User: The target is a DUF2283 domain-containing protein from Verrucomicrobiota: MKKETQKLIVHSSRPPVVEFDAEAMAVYVRFRPGKVARTVECEASSMHVAIDLNGRGDVLGIEAIGMQELVIEQLLAAARVETPKIDYSRARLIATGSLIPA

The starting binder is a nanobody, numbered sequentially: QVQLVETGGGSVQAGDSLTLSCAASERISSLYAIGWYRQVPGKEREPVAALRSYSGSTNYADSVEGRFTISRDNAKNTMYLRMSSLKPEDTAVYYCAAVDSIRYIDDFKYWGQGTQVTVSS

Backbone model:
């Protein structure tokens, strides 16, 4: 069965933690903690998207590579992920360091 | 599961050049980052050079910048480390390493078995 027939849902209204690497054009949006049981991958326009799910199939986080500007609503649409209302103004943004520490 | 195999190590003189190769069992373009580490006996592994697969951007350790060049050939599924102006302090076991997600950037997940580089003065 193709993935587009399933809804993927974030079961948390907490502001996410966003880790980003501008040099790689990579971002991870973590909506909630948990053990990753499986990952669903897809291509959306010009980016690669990976969605981490726990054992119940709830969304833990979404990785995007090739996204030059993070627009969370566009990422959610591309990943076909639904969320409750989230106050993104309180999200924590964490820049990743160089692959080669000084 | 990504398997990485290094080749190209050997013994050279100070000032010489040497190129290491790293063959991957899966597409390098599908990894987040791939790179080289080295280890001198009795010391911890240290990063040498890294390449971000999607953008192609590179980073180098200060001790090798200007002397070493990391590159890739996606058609051959192979990464390279071109080392020039080699110094005795570059003597180490060199490891190819890869990570498939930004989530694991601090914990390179896949490692080769290493290749010895020895630089004599």
């Amino acid at each position: 069965m193709k993935k587009e027939t399933q809804k993927l849902i974030v079961h948390s209204s907490r502001p996410p933690v966003v880790e980003f690497d501008a040099e790689a054009m990579a971002v991870y949006v973590r909506f909630r903690p948990g053990k990753v049981a499986r990952t669903v991958e897809c291509e959306a326009s010009s980016m690669h998207v990976a969605i981490d799910l726990n054992g119940r199939g709830d969304v833990l986080g979404i990785e995007a590579i090739g996204m030059q500007e993070l627009v969370i609503e566009q990422l959610l649409a591309a990943a076909r992920v639904e969320t409750p209302k989230i106050d993104y103004s309180r999200a924590r943004l964490i820049a990743t360091g160089s692959l080669i520490p000084a | 599961q990504v398997q990485l195999v290094e080749t190209g190590g050997g013994s050279v003189q100070a000032g010489d050049s040497l190129t290491l190769s790293c063959a991957a069992s899966e597409r390098i373009s599908s990894l987040y980052a791939i790179g080289w580490y080295r280890q001198v006996p009795g010391k911890e592994r240290e990063p040498v050079a890294a390449l971000r697969s999607y953008s192609g951007s590179t980073n180098y350790a200060d001790s090798v910048e200007g002397r070493f060049t990391i590159s890739r050939d996606n058609a051959k599924n192979t990464m390279y480390l071109r080392m020039s102006s080699l110094k005795p302090e570059d003597t180490a076991v060199y490891y190819c390493a890869a990570v498939d997600s930004i989530r694991y950037i601090d914990d390179f997940k896949y490692w080769g078995q290493g290749t010895q580089v020895t630089v004599s003065s």

Reply: Every structure and outcome here comes from computational prediction, not from an assay.

User: True or false: I105R, in the binder's CDR3, strengthens binding.

Reply: The starting design has no reliable pose, so Ile105's contacts are unknown. True, predicted binding improves, and this mutant becomes the incumbent. Arg105 forms a salt bridge with target Glu19 and rests against target Thr96. The charge pairing probably helps anchor the loop.

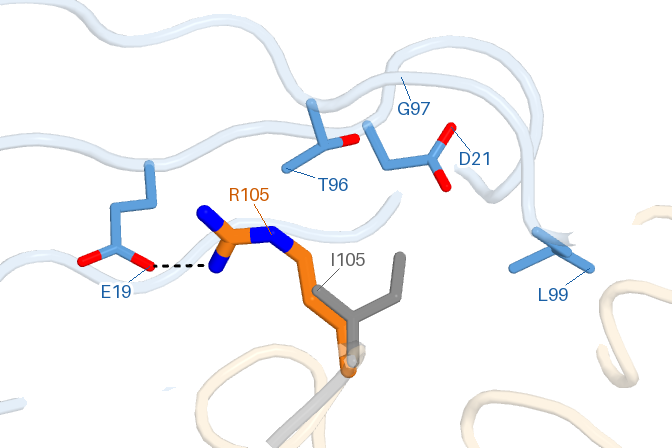
I105R near target Glu19, Asp21 and Thr96, with the old side chain gray, the new one orange and target residues blue. In every panel, a dashed line is a polar contact in that particular model; the text goes by what most predictions agree on, which may be fewer bonds.

User: How do Y54F, S57T and R103A together alter recognition?

Reply: In CDR2, Tyr54 lies against target Met25, Ile65 and Gly66, and Ser57 hydrogen-bonds to target Glu23. CDR3's Arg103 touches target Tyr28 and forms salt bridges with target Asp52 and Glu63. Predicted recognition worsens, with no dependable pose. Losing the salt bridges may matter, but the mutations cannot be judged separately.

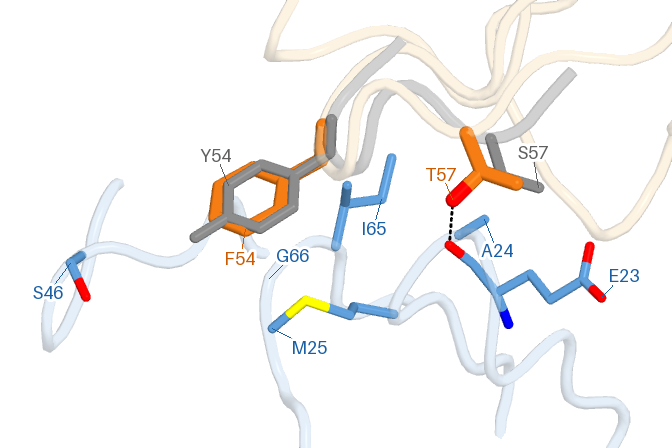
Y54F and S57T near target Glu23, Met25, Ile65 and Gly66.

User: Binder Ala50, in CDR2, touches target Leu99 and Ile100. With A50S, is binding tightened or loosened?

Reply: Loosened, by the look of the prediction. Ser50 meets target Ile100 and Pro101, while binder Arg52 loses target Gly97 and Leu99, and binder Asn59 stops packing against target Ser98. A hydroxyl seems to suit this nonpolar spot poorly, shifting how the target loop sits.

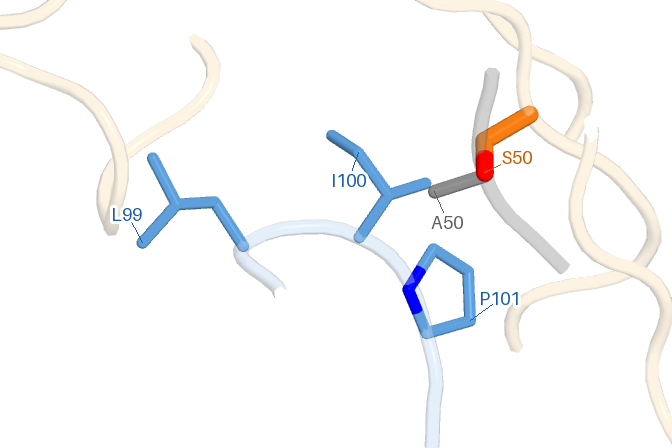
A50S beside target Leu99, Ile100 and Pro101.

User: Would R105V, replacing the arginine that meets target Glu19 and Thr96, hurt the binder's grip?

Reply: Yes, it is expected to weaken binding greatly, and no clear pose remains. Valine, like the original isoleucine, is branched and uncharged, which supports the idea that the salt bridge matters.

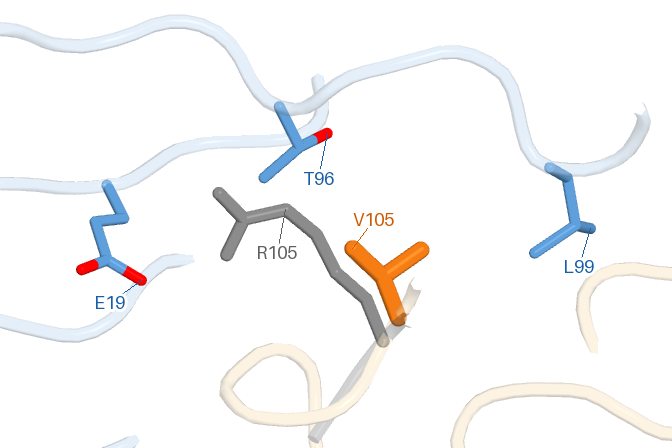
R105V near target Glu19, Thr96 and Leu99.

User: CDR2's Arg52 forms salt bridges with target Asp21 and Glu23, touches target Ala24 and Leu99, and hydrogen-bonds to the target backbone at Gly97. True or false: R52W strengthens binding.

Reply: False; predicted binding gets much weaker, and the binder cannot be placed reliably. A bulky, neutral indole presumably cannot replace a flexible cation between two acids.

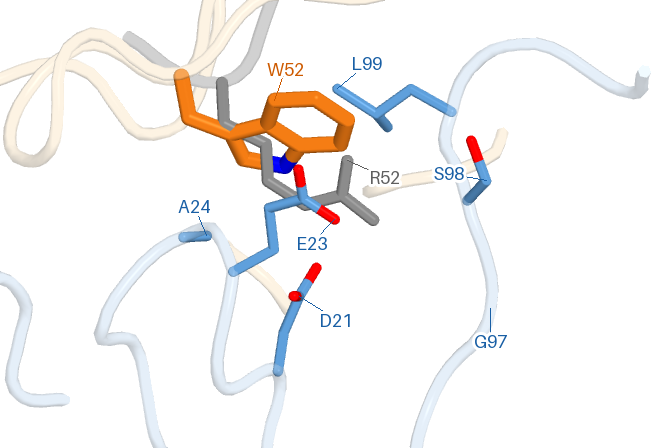
R52W among target Asp21, Glu23, Gly97 and Leu99.

User: CDR1's Tyr32 hydrogen-bonds to target Asp21 and nestles against it and target Ala24, Ala26 and Leu99. How does Y32R alter recognition?

Reply: Modelled recognition worsens sharply, leaving no trustworthy pose. Despite the nearby acid, this largely nonpolar patch appears to prefer a ring to another positive charge.

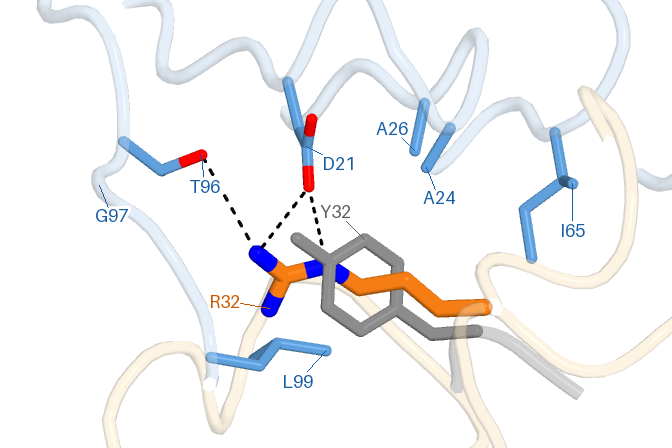
Y32R near target Asp21, Ala24, Ala26 and Leu99.

User: Binder Leu51, in CDR2, only grazes target Leu99. With L51W, is binding tightened or loosened?

Reply: Greatly loosened, in the prediction, and the pose becomes uncertain. So faint a contact does not explain this; tryptophan may disturb the nanobody's own packing beside its Arg52.

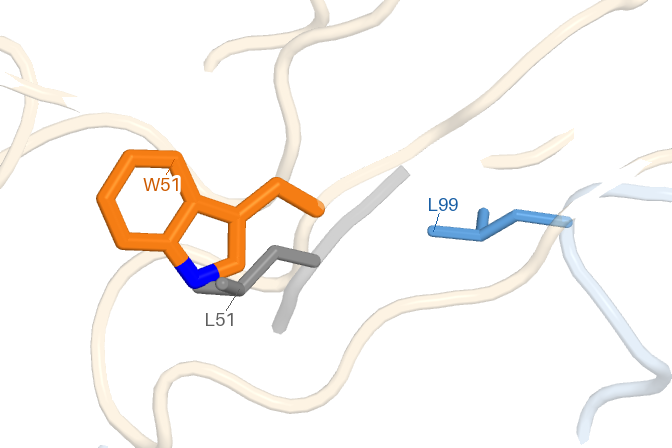
L51W with target Leu99.

User: Would Y32F, removing the hydroxyl from the tyrosine that bonds to target Asp21, hurt the grip?

Reply: Yes, computed binding weakens. Phe32 touches the same four target residues but lacks the hydrogen bond. Binder Ala33 also loses target Leu99, and binder Ile102 loses target Thr96. The ring apparently supplies the packing, while the hydroxyl helps align the interface.

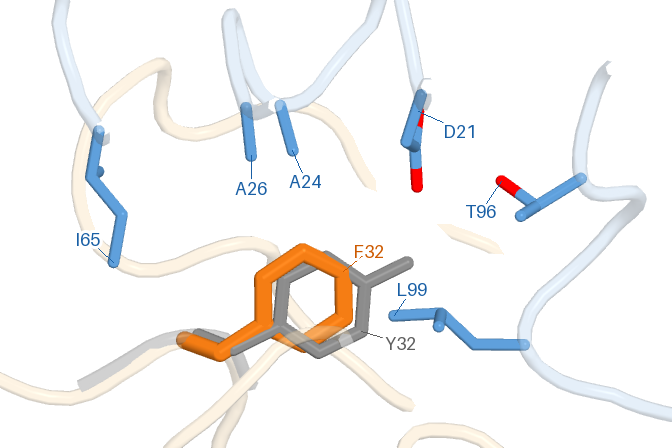
Y32F near target Asp21, Ala24, Ala26, Thr96 and Leu99.

User: True or false: Y32M, replacing that same ring between target Asp21 and Leu99, strengthens binding.

Reply: False; predicted binding gets far weaker, with no settled pose. Methionine is hydrophobic, but probably misses both the flat shape and the hydrogen bond of tyrosine.

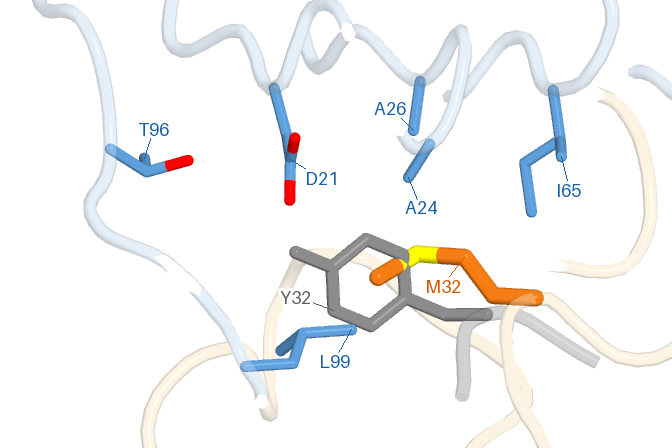
Y32M beside target Asp21, Ala24, Ala26 and Leu99.

User: How do Y32R, Y54K and S101N together alter recognition?

Reply: Binder Tyr32 and Tyr54 cover the patches around target Ala26 and Met25 respectively, and CDR3's Ser101 hydrogen-bonds to target Glu63. Predicted recognition worsens greatly, and no convincing pose emerges. Y32R alone is already very damaging, so the other mutations' effects remain unknown.

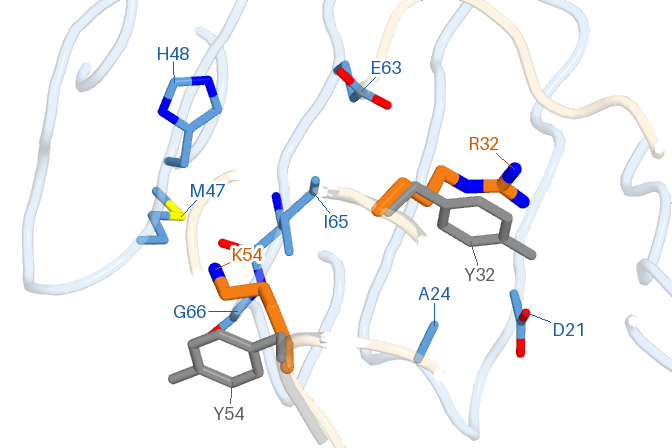
Y32R and Y54K, laid onto the earlier design's pose, near target Asp21, Ala24, Glu63 and Ile65.

User: With Y32L, again replacing the tyrosine bonded to target Asp21, is binding tightened or loosened?

Reply: Loosened, according to the prediction, and the pose is unresolved. The loss is smaller than with methionine or arginine, perhaps because leucine better mimics the ring's nonpolar bulk, though no contacts confirm that.

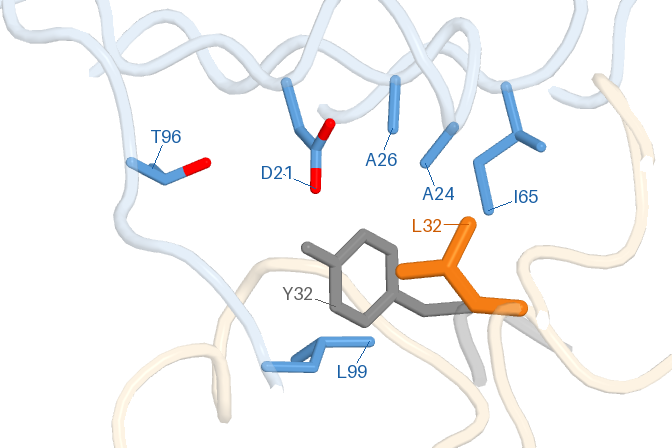
Y32L near target Asp21, Ala24, Ala26 and Leu99.

User: Would R52Y, replacing the arginine paired with target Asp21 and Glu23, hurt the grip?

Reply: Yes, it is predicted to weaken binding, though less than tryptophan does. No firm pose results. Tyrosine can donate a hydrogen bond, but that seems a poor substitute for two salt bridges.

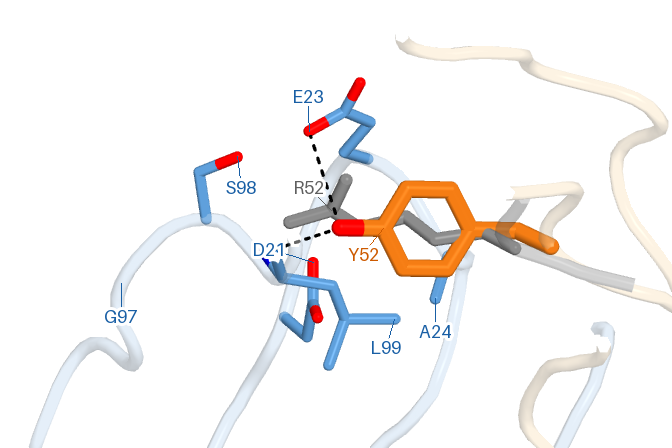
R52Y among target Asp21, Glu23, Gly97 and Leu99.

User: Binder Ser53, in CDR2, has no consistent target contact. True or false: S53G strengthens binding.

Reply: True, predicted binding improves, and the incumbent now carries I105R and S53G. Gly53 makes no lasting contact either, so contacts do not explain the gain. Glycine allows backbone angles that serine disfavors, which might help position binder Arg52 and Tyr54.

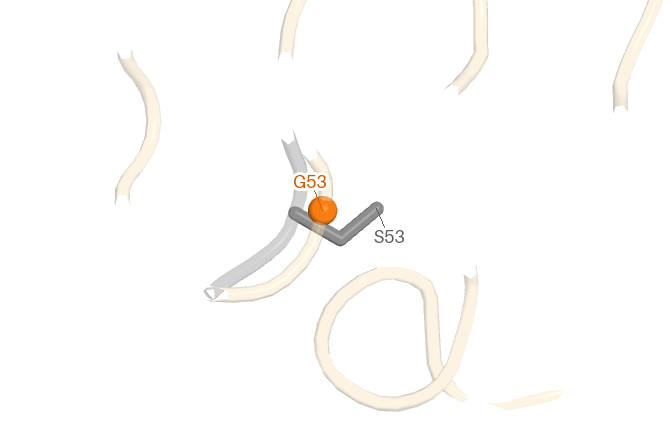
S53G, with no target residue close enough to be drawn.

User: With R52N, shortening the side chain that spans target Asp21, Glu23 and Gly97, is binding tightened or loosened?

Reply: Much loosened, as modelled. Asn52 touches only target Ala24. Binder Ser57 also loses its hydrogen bond to target Glu23, and binder Asn59 loses its packing against target Ser98 and its bond to the target backbone at Leu99. As with the aromatic replacements, the missing charge likely matters, and arginine's reach may also hold neighboring contacts in place.

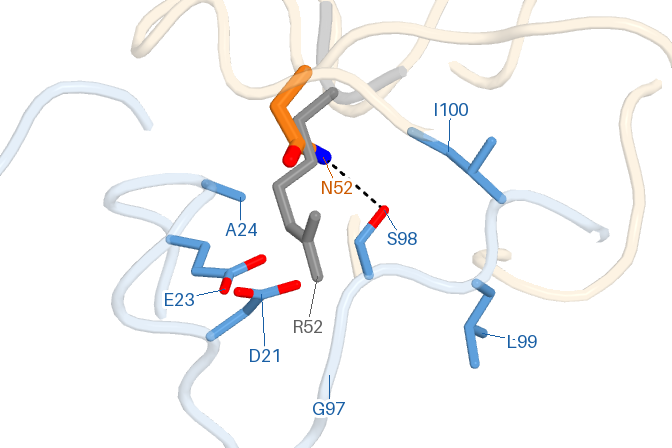
R52N near target Asp21, Glu23, Ala24, Ser98 and Leu99.

User: How do Y32V, Y54L and I102Y together alter recognition?

Reply: Binder Tyr32 bonds to target Asp21, and binder Tyr54 leans on target Met25. CDR3's Ile102 contacts target Phe20, Asp21, Ala26, Tyr28, Glu63 and Thr96, and its backbone hydrogen-bonds to that glutamate. Computed recognition becomes far worse, without a credible pose. Losing Tyr32 is a likely cause, and tyrosine could crowd binder position 102, but neither mutation is isolated here.

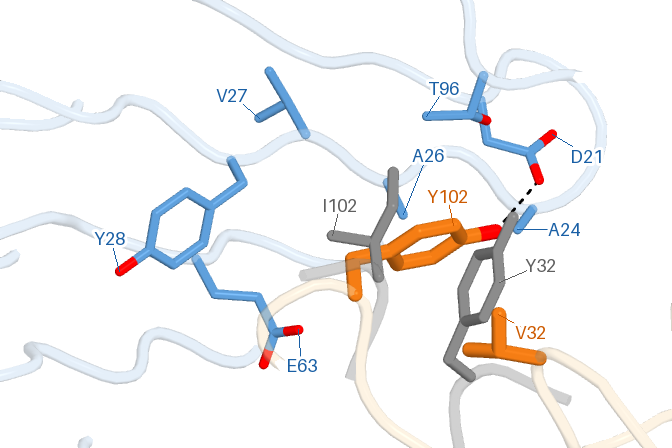
I102Y and Y32V near target Asp21, Ala26, Tyr28, Glu63 and Thr96.

User: Would L31F, S55G and D100E together hurt the grip?

Reply: CDR1's Leu31 and CDR3's Asp100 have no persistent target contacts, while CDR2's Ser55 hydrogen-bonds to the target backbone at Glu23. No, the predicted grip improves, and this mutant becomes the incumbent. None of the new residues steadily touches the target. Binder Tyr54 gains contact with target Ala24, while binder Asn59 loses a hydrogen bond to target Ser98 and binder Ile102 loses target Tyr28. The loops may settle more comfortably, but the contacts offer no clear explanation, and no single mutation can take the credit.

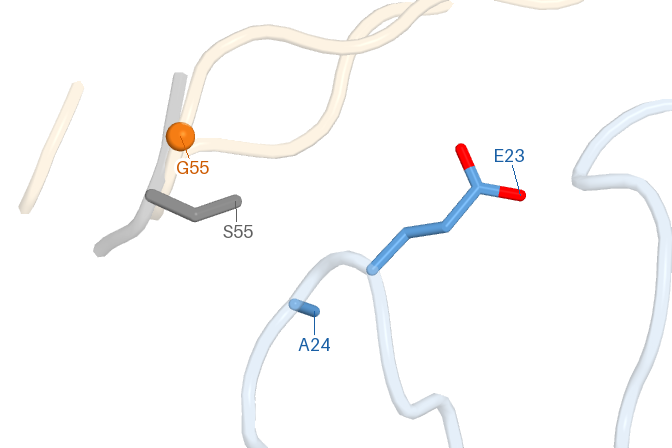
S55G beside target Glu23 and Ala24.

User: Which design is best overall?

Reply: The one carrying L31F, S53G, S55G, D100E and I105R: QVQLVETGGGSVQAGDSLTLSCAASERISSFYAIGWYRQVPGKEREPVAALRGYGGSTNYADSVEGRFTISRDNAKNTMYLRMSSLKPEDTAVYYCAAVESIRYRDDFKYWGQGTQVTVSS

Its predicted binding is far better than the starting design's, with moderate confidence in the modelled interface.

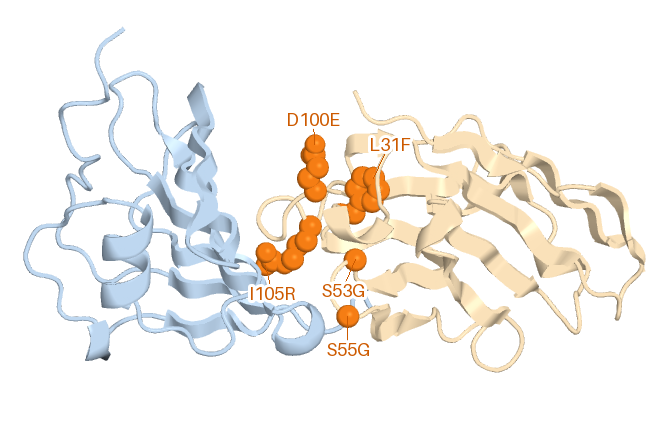
The whole final complex, with the target pale blue, the binder pale orange and side chains that differ from the start as orange spheres.

User: What does this target want from a binder?

Reply: The predictions favor arginines placed to meet its acids: binder Arg52 against target Asp21 and Glu23, and binder Arg105 against target Glu19. Binder Arg103 similarly pairs with target Asp52 and Glu63, though its contribution is never isolated.

At binder position 32 they favor tyrosine, apparently for both ring and hydroxyl, and at position 50 a small nonpolar alanine facing target Leu99. Binder Tyr54 and Ile102 add hydrophobic packing, and binder Ser57, Asn59 and Ser101 add hydrogen bonds, though none is varied alone. Glycine is favored at binder position 53 and accommodated, in combination, at 55.

The predictions argue against neutral replacements for the binder's Arg52 or Arg105, a polar serine at 50, a bulky tryptophan at 51, and trading Tyr32 for phenylalanine, an aliphatic side chain or a positive charge.